Antibody contacts on a Methylomonas prophage CP4-57 regulatory protein

The surface covered by this antibody Fv was a mostly helical stretch in the C-terminal half of the target, a prophage CP4-57 regulatory protein from Methylomonas. It mixed aliphatic side chains with charged and polar ones. All structures and effects on binding were computed, not measured.

Target sequence: MAKNIIMLLRFAAASEATGRPRTSFYRAIKAGLLPPPIKIGEASAWPSNEIEIINKAFIAGKSELEIKQLVSDLVAARAHAA

Starting design: VH: QVQLQQSRAELARPGASVKMSCKASGYTYNYLTMQWVKQRPGQALEWIGYIFPELDVAKNNQKFKDKATLTADKSSSTAYMQLSSLTSDDSAVYYCARRDNGQYYWGQGTTLTVSS VL: DIVLTQSPAILSVTPGDSVSLSCRASQSVSEFLHWYQQRSHESPRLLITYIKVRASGIPSRFSGNGSGTDFTLNINSVETEDFGMYFCQQSLGMLGTFGGGTKLEIK

A model of the two together, with the target as the first chain:
Amino acid sequence: MAKNIIMLLRFAAASEATGRPRTSFYRAIKAGLLPPPIKIGEASAWPSNEIEIINKAFIAGKSELEIKQLVSDLVAARAHAA
Amino acid sequence: QVQLQQSRAELARPGASVKMSCKASGYTYNYLTMQWVKQRPGQALEWIGYIFPELDVAKNNQKFKDKATLTADKSSSTAYMQLSSLTSDDSAVYYCARRDNGQYYWGQGTTLTVSS
Amino acid sequence: DIVLTQSPAILSVTPGDSVSLSCRASQSVSEFLHWYQQRSHESPRLLITYIKVRASGIPSRFSGNGSGTDFTLNINSVETEDFGMYFCQQSLGMLGTFGGGTKLEIK
């Protein structure tokens, strides 16, 4: 993969990238700890750069409240992409 | 300890442009936005826009669309704001702020005076 | 757009008084509400984050409460260094949303 290309991860890849099996993954979305997917036609995908940013926040020891705020900001930024 | 260091006060003439800087340091988590805010003396805070360097995203308040240009240099952890076509209405203190955990962590401000 | 309305606009008090400042949101901001103090010629200073969590170094005379749309900053026994502007900020959205402020002044 070219390192400047944002990958749009389908569930299996997103699940692996976050270390969350299906139940935990969707529970995290509902709790605001992971962003909702974007749609490619009918398919759901997760931008790899957003997952990386969130993973690094968990590694840095951010609290759940801090992660929820970060996820909200990432989702808002989707609408402002140039 | 100052975590955001803004460039020094500017004096400009009407019609000119100025470019201000805001250097971030001392953060352990660097995947955050830089926000810009205008405040005239005794007045409320007025949001100009933000830049999110890691996402290559920027957004201006519509009011500042043609007034302010926001850029960043990730290698130096420095954000920039250029104000163009200056008028006396642009005289204000301009803050950069790091948006971290939803709240703003403010720089010291850069005072711009536009006078003929 | 979420609008934050602060009241009163001006609050005149004597040192030692206890006061409450109001911030009302046009729609729910959940727990994403923060409070700042700004003295003349200074940058804003964070007081309270997430409704009620005091920032580092903030005296215990400052406290916050509320939920959803109605939020309060409390200052118990106002001290002379407390005079200045106070404003709220919501962080549910990325666009900067600030209240218009409450000026806390002597007398």

Numbering runs sequentially along each chain. Binder residues carry VH or VL, and all others belong to the target. Each candidate was built on and compared with the current lead, initially the starting design.

1. Per the model, VL Ile51Thr probably impaired recognition of the target. Neither side chain made a lasting target contact from this CDR-L2 position, so the contacts did not explain the loss. The change was dropped.

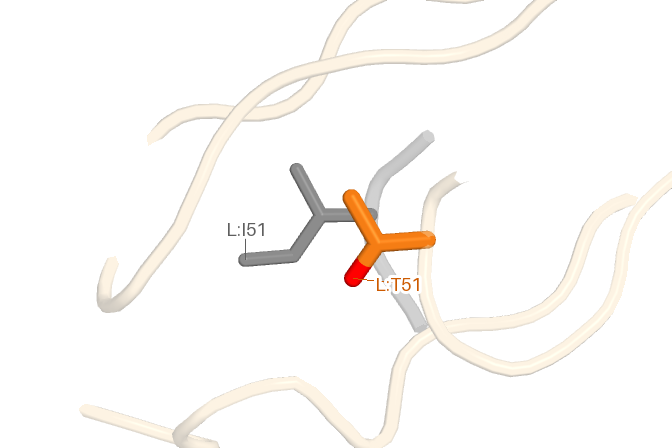
VL Ile51Thr, with the old side chain gray and the new one orange; target residues, blue in close-ups, are too distant to appear here. These views use one predicted model apiece and draw its polar contacts as dashes; the discussion ignores those that don't recur across predictions.

2. Swapping in VH Gly102Tyr gave a stronger predicted binder. In CDR-H3, glycine had only grazed Gln69, whereas tyrosine lay against Ser63 and Glu66, hydrogen-bonded to Ser63 and made a backbone hydrogen bond to Glu66. These additions plausibly outweighed some lost CDR-H2 packing. This candidate became the current lead.

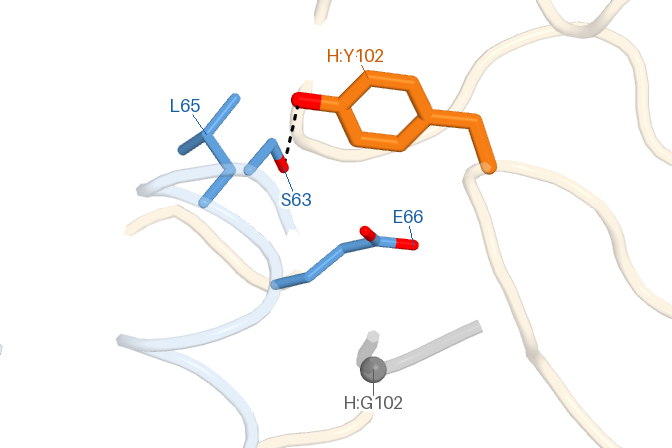
VH Gly102Tyr beside target Ser63, Leu65 and Glu66, with the old binder laid onto the new pose.

3. VH Tyr29Phe + VH Asn30Ala + VH Asp100His brought a large predicted affinity loss. In CDR-H1, VH Tyr29 had hydrogen-bonded to the Ile53 backbone and rested on Lys56, Ala57 and Lys62. Phenylalanine kept none of this, and VH position 30 had no stable contact either way. Histidine gave up the CDR-H3 salt bridge to Lys62, a possible cause that was not isolated. All were discarded.

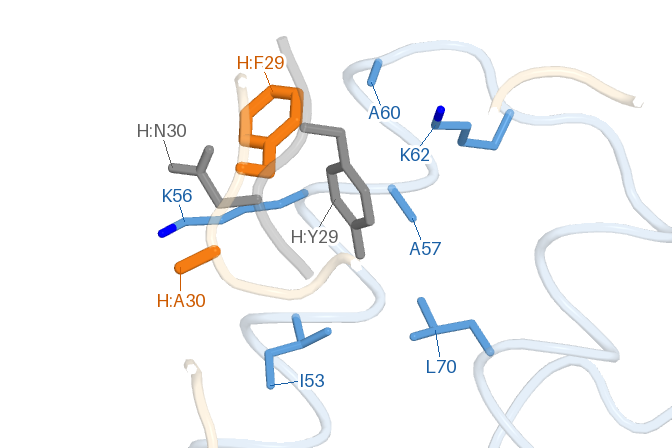
VH Tyr29Phe + VH Asn30Ala near target Ile53, Lys56, Ala57 and Lys62.

4. With VH Tyr29Phe + VL Met94Ala, predicted binding went up. VH Phe29 again lacked the tyrosine's contacts, suggesting that this alone had not caused the previous loss. In CDR-L3, alanine released Ala76 and Ala77 but kept its packing and backbone hydrogen bond with Asp73. Meanwhile, CDR-H2 gained contacts with Ile53, Leu70 and Leu74, perhaps a better hydrophobic fit. Both changes were carried forward.

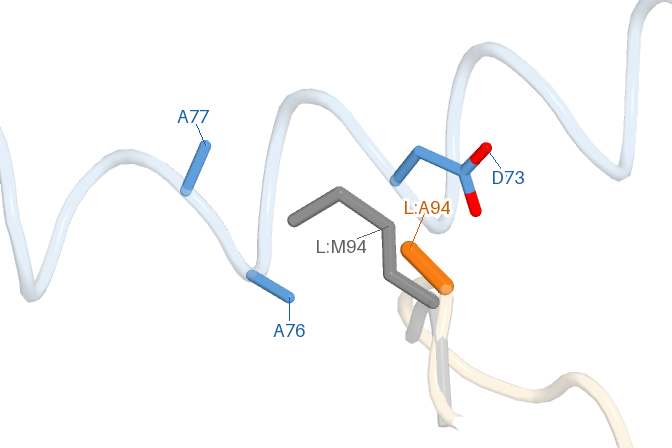
VL Met94Ala beside target Asp73, Ala76 and Ala77.

5. The computed binding change for VH Tyr102Gly was negligible. Glycine lost the Ser63 hydrogen bond and the packing against Ser63, Leu65 and Glu66, but retained the backbone bond to Glu66. The ring that had helped earlier seemed dispensable in this background. The current lead kept its tyrosine.

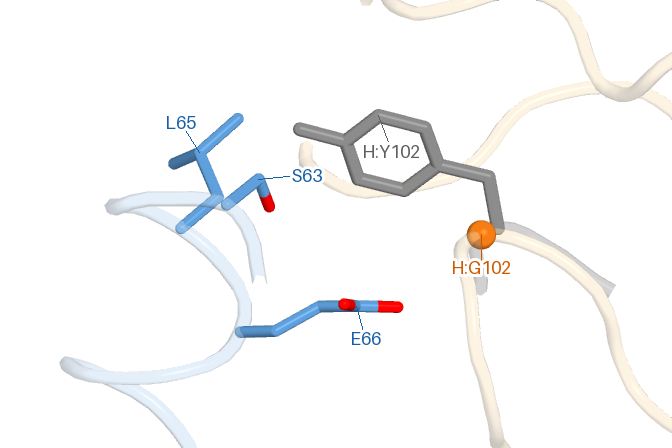
VH Tyr102Gly beside target Ser63, Leu65 and Glu66.

6. After VH Leu55Phe + VL Phe32Ser, affinity was expected to fall sharply. The CDR-H2 leucine had bridged Ile53 and Leu74, and the CDR-L1 ring had covered Lys68, Gln69 and Ser72. The candidate could not be placed reliably on the target, so crowding at one site and lost packing at the other remained conjectures. Neither change was kept.

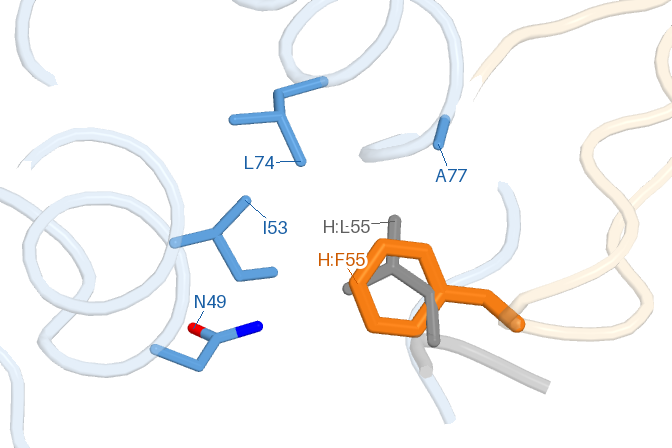
VH Leu55Phe near target Asn49, Ile53, Leu74 and Ala77.

7. Per the model, VL Ser91Ile + VL Gly93Tyr probably impaired recognition severely. In CDR-L3, serine had hydrogen-bonded to Gln69 through both side chain and backbone, and glycine had made a backbone bond to Ser72. No trustworthy pose emerged. Losing the hydroxyl or adding bulk may have disrupted this close approach, and the current lead stood.

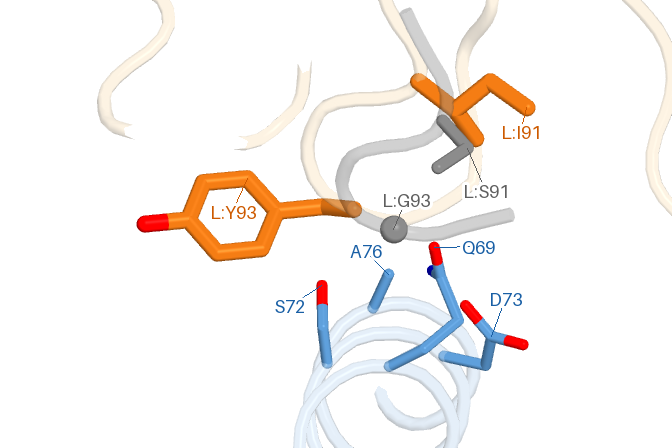
VL Ser91Ile + VL Gly93Tyr laid onto the earlier pose, near target Gln69, Ser72, Asp73 and Ala76.

8. Swapping in VH Val57Ala + VH Tyr102Gly + VL Arg54Leu left a roughly equal predicted binder. In CDR-H2, valine had touched Ala77 and His80. Alanine touched His80 and Ala81, and neighboring VH Asp56 gained a backbone-to-backbone hydrogen bond with Ala82. VH Gly102 again kept only its Glu66 bond, while VL position 54 in CDR-L2 remained unengaged. The candidate was not adopted.

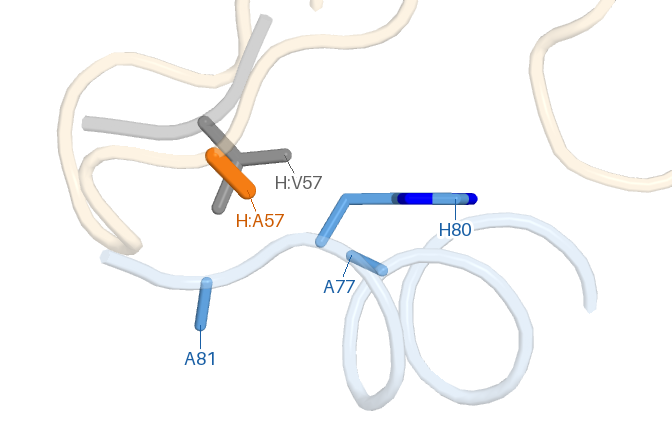
VH Val57Ala beside target Ala77, His80 and Ala81.

9. VH Thr33Ser + VH Tyr102Ile produced a large predicted affinity loss. Serine lost the threonine's faint CDR-H1 contact with Asp73, and isoleucine kept only the backbone bond to Glu66. Glycine had shed the same tyrosine contacts harmlessly, so their loss explained little. A beta-branched residue might have strained CDR-H3, or the threonine might have supported the fold. Both changes were dropped.

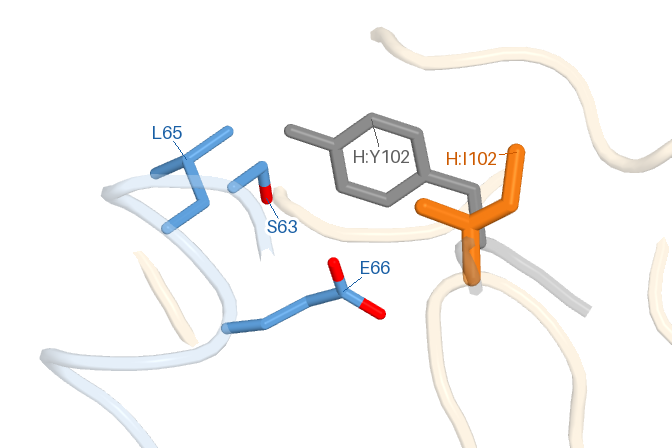
VH Tyr102Ile beside target Ser63, Leu65 and Glu66.

10. With VH Val57Ala + VH Tyr102Gly + VH Tyr104Ala, modelled binding went up. As in candidate 8, VH Ala57 met His80 and Ala81, VH Asp56 bonded to Ala82, and VH Gly102 held Glu66. That comparison pointed toward VH Tyr104Ala, although the candidates also differed at VL position 54. Neither residue at VH position 104 steadily touched the target, so any benefit was presumably indirect, perhaps through CDR-H3 shape. This became the current lead.

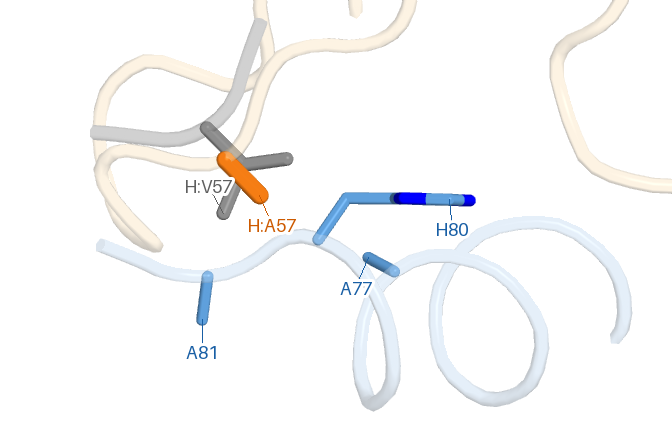
VH Val57Ala with target Ala77, His80 and Ala81.

11. The computed binding change for VH Ala57Phe + VL Ser91Thr was a decrease. Threonine preserved both hydrogen bonds to Gln69. Phenylalanine kept His80 but traded Ala81 for Ala77, while VH Asp56 lost its Ala82 bond and VH Lys59 left His80. The larger side chain may have displaced the target's tail. The current lead stood.

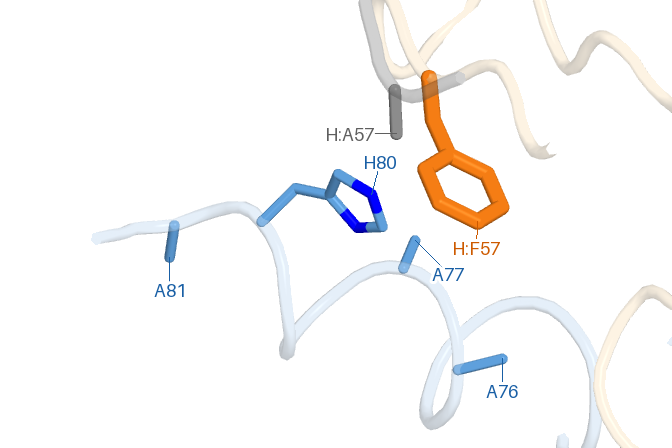
VH Ala57Phe near target Ala76, Ala77, His80 and Ala81.

12. After VH Glu54Ala + VH Leu55Gly, affinity was predicted to drop steeply. Alanine still leaned on Ile53, as glutamate had, but glycine abandoned Ile53 and Leu74 and merely brushed Ala77. Uncovering this hydrophobic patch was a likely cost, possibly compounded by a looser CDR-H2. Neither change was kept.

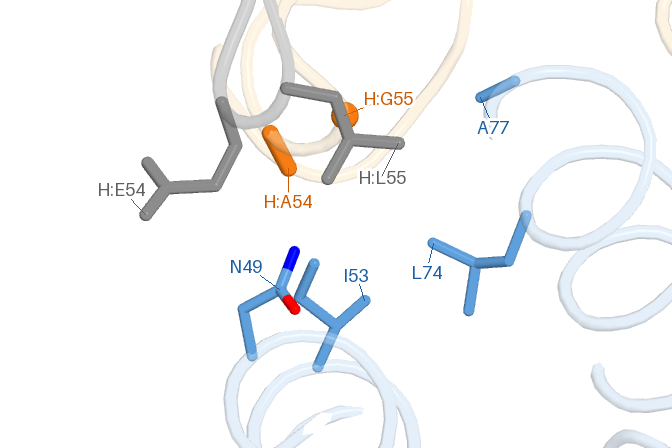
VH Glu54Ala + VH Leu55Gly near target Asn49, Ile53, Leu74 and Ala77.

13. Per the model, VH Ala57Thr + VL Tyr50Thr + VL Ala94Arg probably impaired recognition greatly. VH Ala57 had touched His80 and Ala81, VL Tyr50 in CDR-L2 had spanned Leu65, Glu66 and Gln69, and VL Ala94 had sat against Asp73. Arginine can pair with aspartate, but there was no dependable pose to show this or to apportion the loss. The candidate was set aside.

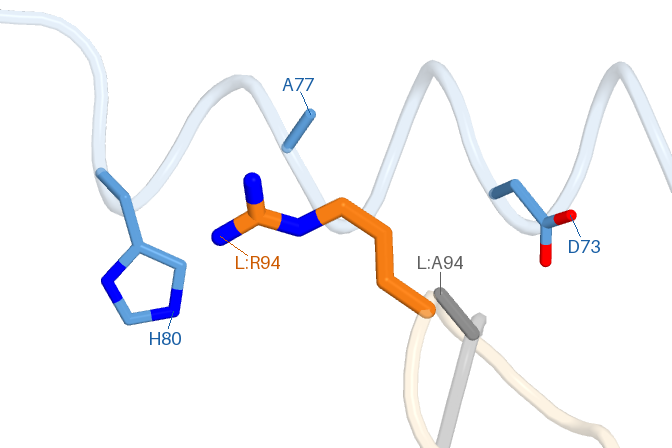
VL Ala94Arg near target Asp73, Ala77 and His80.

14. Swapping in VL Glu31Leu + VL Tyr50Phe gave a much weaker predicted binder. Leucine kept the CDR-L1 contact with Leu65 but could not replace the salt bridge to Lys68, while phenylalanine reproduced the tyrosine's packing. Hydrogen bonds from VH Asp56 to Ala82 and VH Asn101 to Lys62 also disappeared. Packing apparently could not substitute for polar pairing, and both changes were dropped.

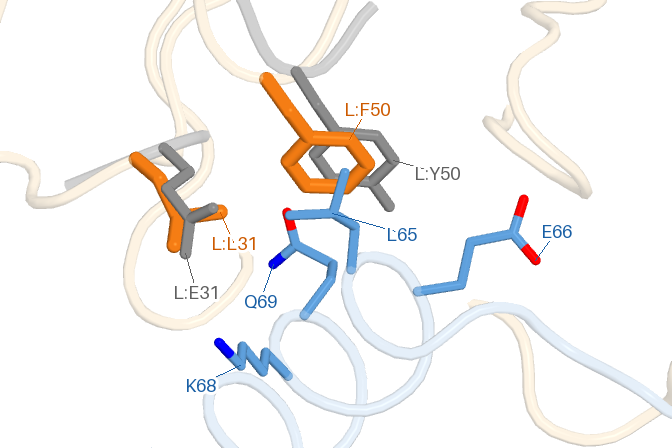
VL Glu31Leu + VL Tyr50Phe beside target Leu65, Glu66, Lys68 and Gln69.

15. VH Tyr31Phe + VL Ala94Ser left predicted affinity about level. The CDR-H1 ring stayed against Ile53 and Lys56 without its hydroxyl. Serine kept the backbone bond to Asp73 and exchanged packing there for another hydrogen bond. Elsewhere, VH Phe29 reached Ala57 and Lys62 as CDR-H2 released Ile53, shifts that may have balanced out. The current lead was retained.

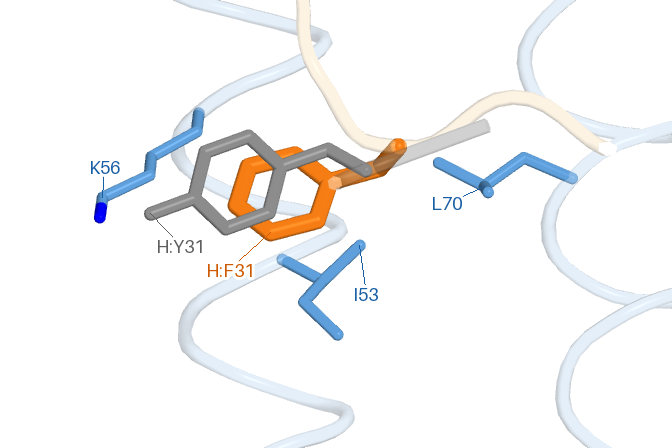
VH Tyr31Phe beside target Ile53, Lys56 and Leu70.

16. With VL Phe32Thr + VL Gly93Lys, predicted binding went down markedly. Threonine only skimmed Gln69, where the ring had covered Lys68, Gln69 and Ser72. Lysine preserved the backbone bond to Ser72, but VL Glu31 lost its Lys68 salt bridge and VH Asn101 its Lys62 bond. Either the missing ring or the added bulk could have been responsible. Neither change was kept.

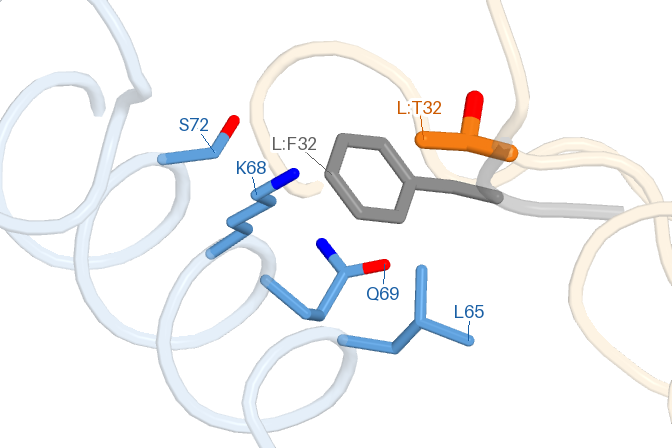
VL Phe32Thr near target Leu65, Lys68, Gln69 and Ser72.

The best design overall was candidate 10, predicted to bind far better than the start. It carried VH Tyr29Phe + VH Val57Ala + VH Tyr104Ala + VL Met94Ala, with VH position 102 back at glycine.

Final design: VH: QVQLQQSRAELARPGASVKMSCKASGYTFNYLTMQWVKQRPGQALEWIGYIFPELDAAKNNQKFKDKATLTADKSSSTAYMQLSSLTSDDSAVYYCARRDNGQAYWGQGTTLTVSS VL: DIVLTQSPAILSVTPGDSVSLSCRASQSVSEFLHWYQQRSHESPRLLITYIKVRASGIPSRFSGNGSGTDFTLNINSVETEDFGMYFCQQSLGALGTFGGGTKLEIK

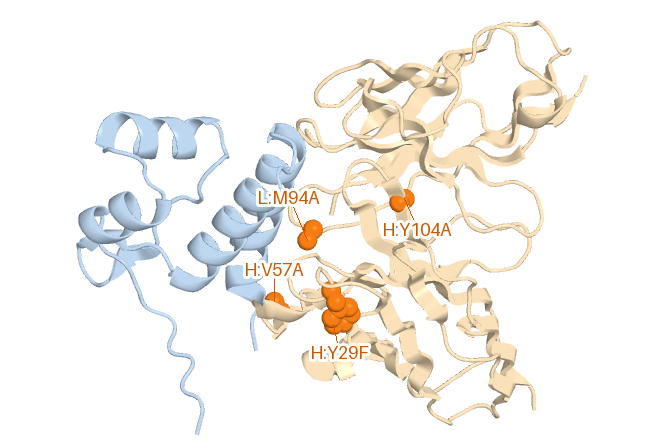
The final complex, with the target pale blue, the binder pale orange and side chains that differ from the start as orange spheres.

The predictions favored hydrophobic cover for target Ile53, Leu70 and Leu74, supplied by VH Phe52, VH Leu55 and an aromatic ring at VH position 31. They also favored the rings of VL Phe32 and VL Tyr50 along the helix from Leu65 to Ser72. Acidic VH Asp100 and VL Glu31 paired with Lys62 and Lys68, and a small hydroxyl side chain at VL position 91 suited Gln69. Small residues at VH position 57 and VL positions 93 and 94 accompanied close backbone contacts, while VH position 102 accepted glycine or tyrosine.

Most changes came in groups, so these individual preferences remained inferences. Taken together, the predictions argued against removing the salt bridges, shrinking the VL rings, replacing VH Leu55, or adding bulk in CDR-L3 or beside the target's tail.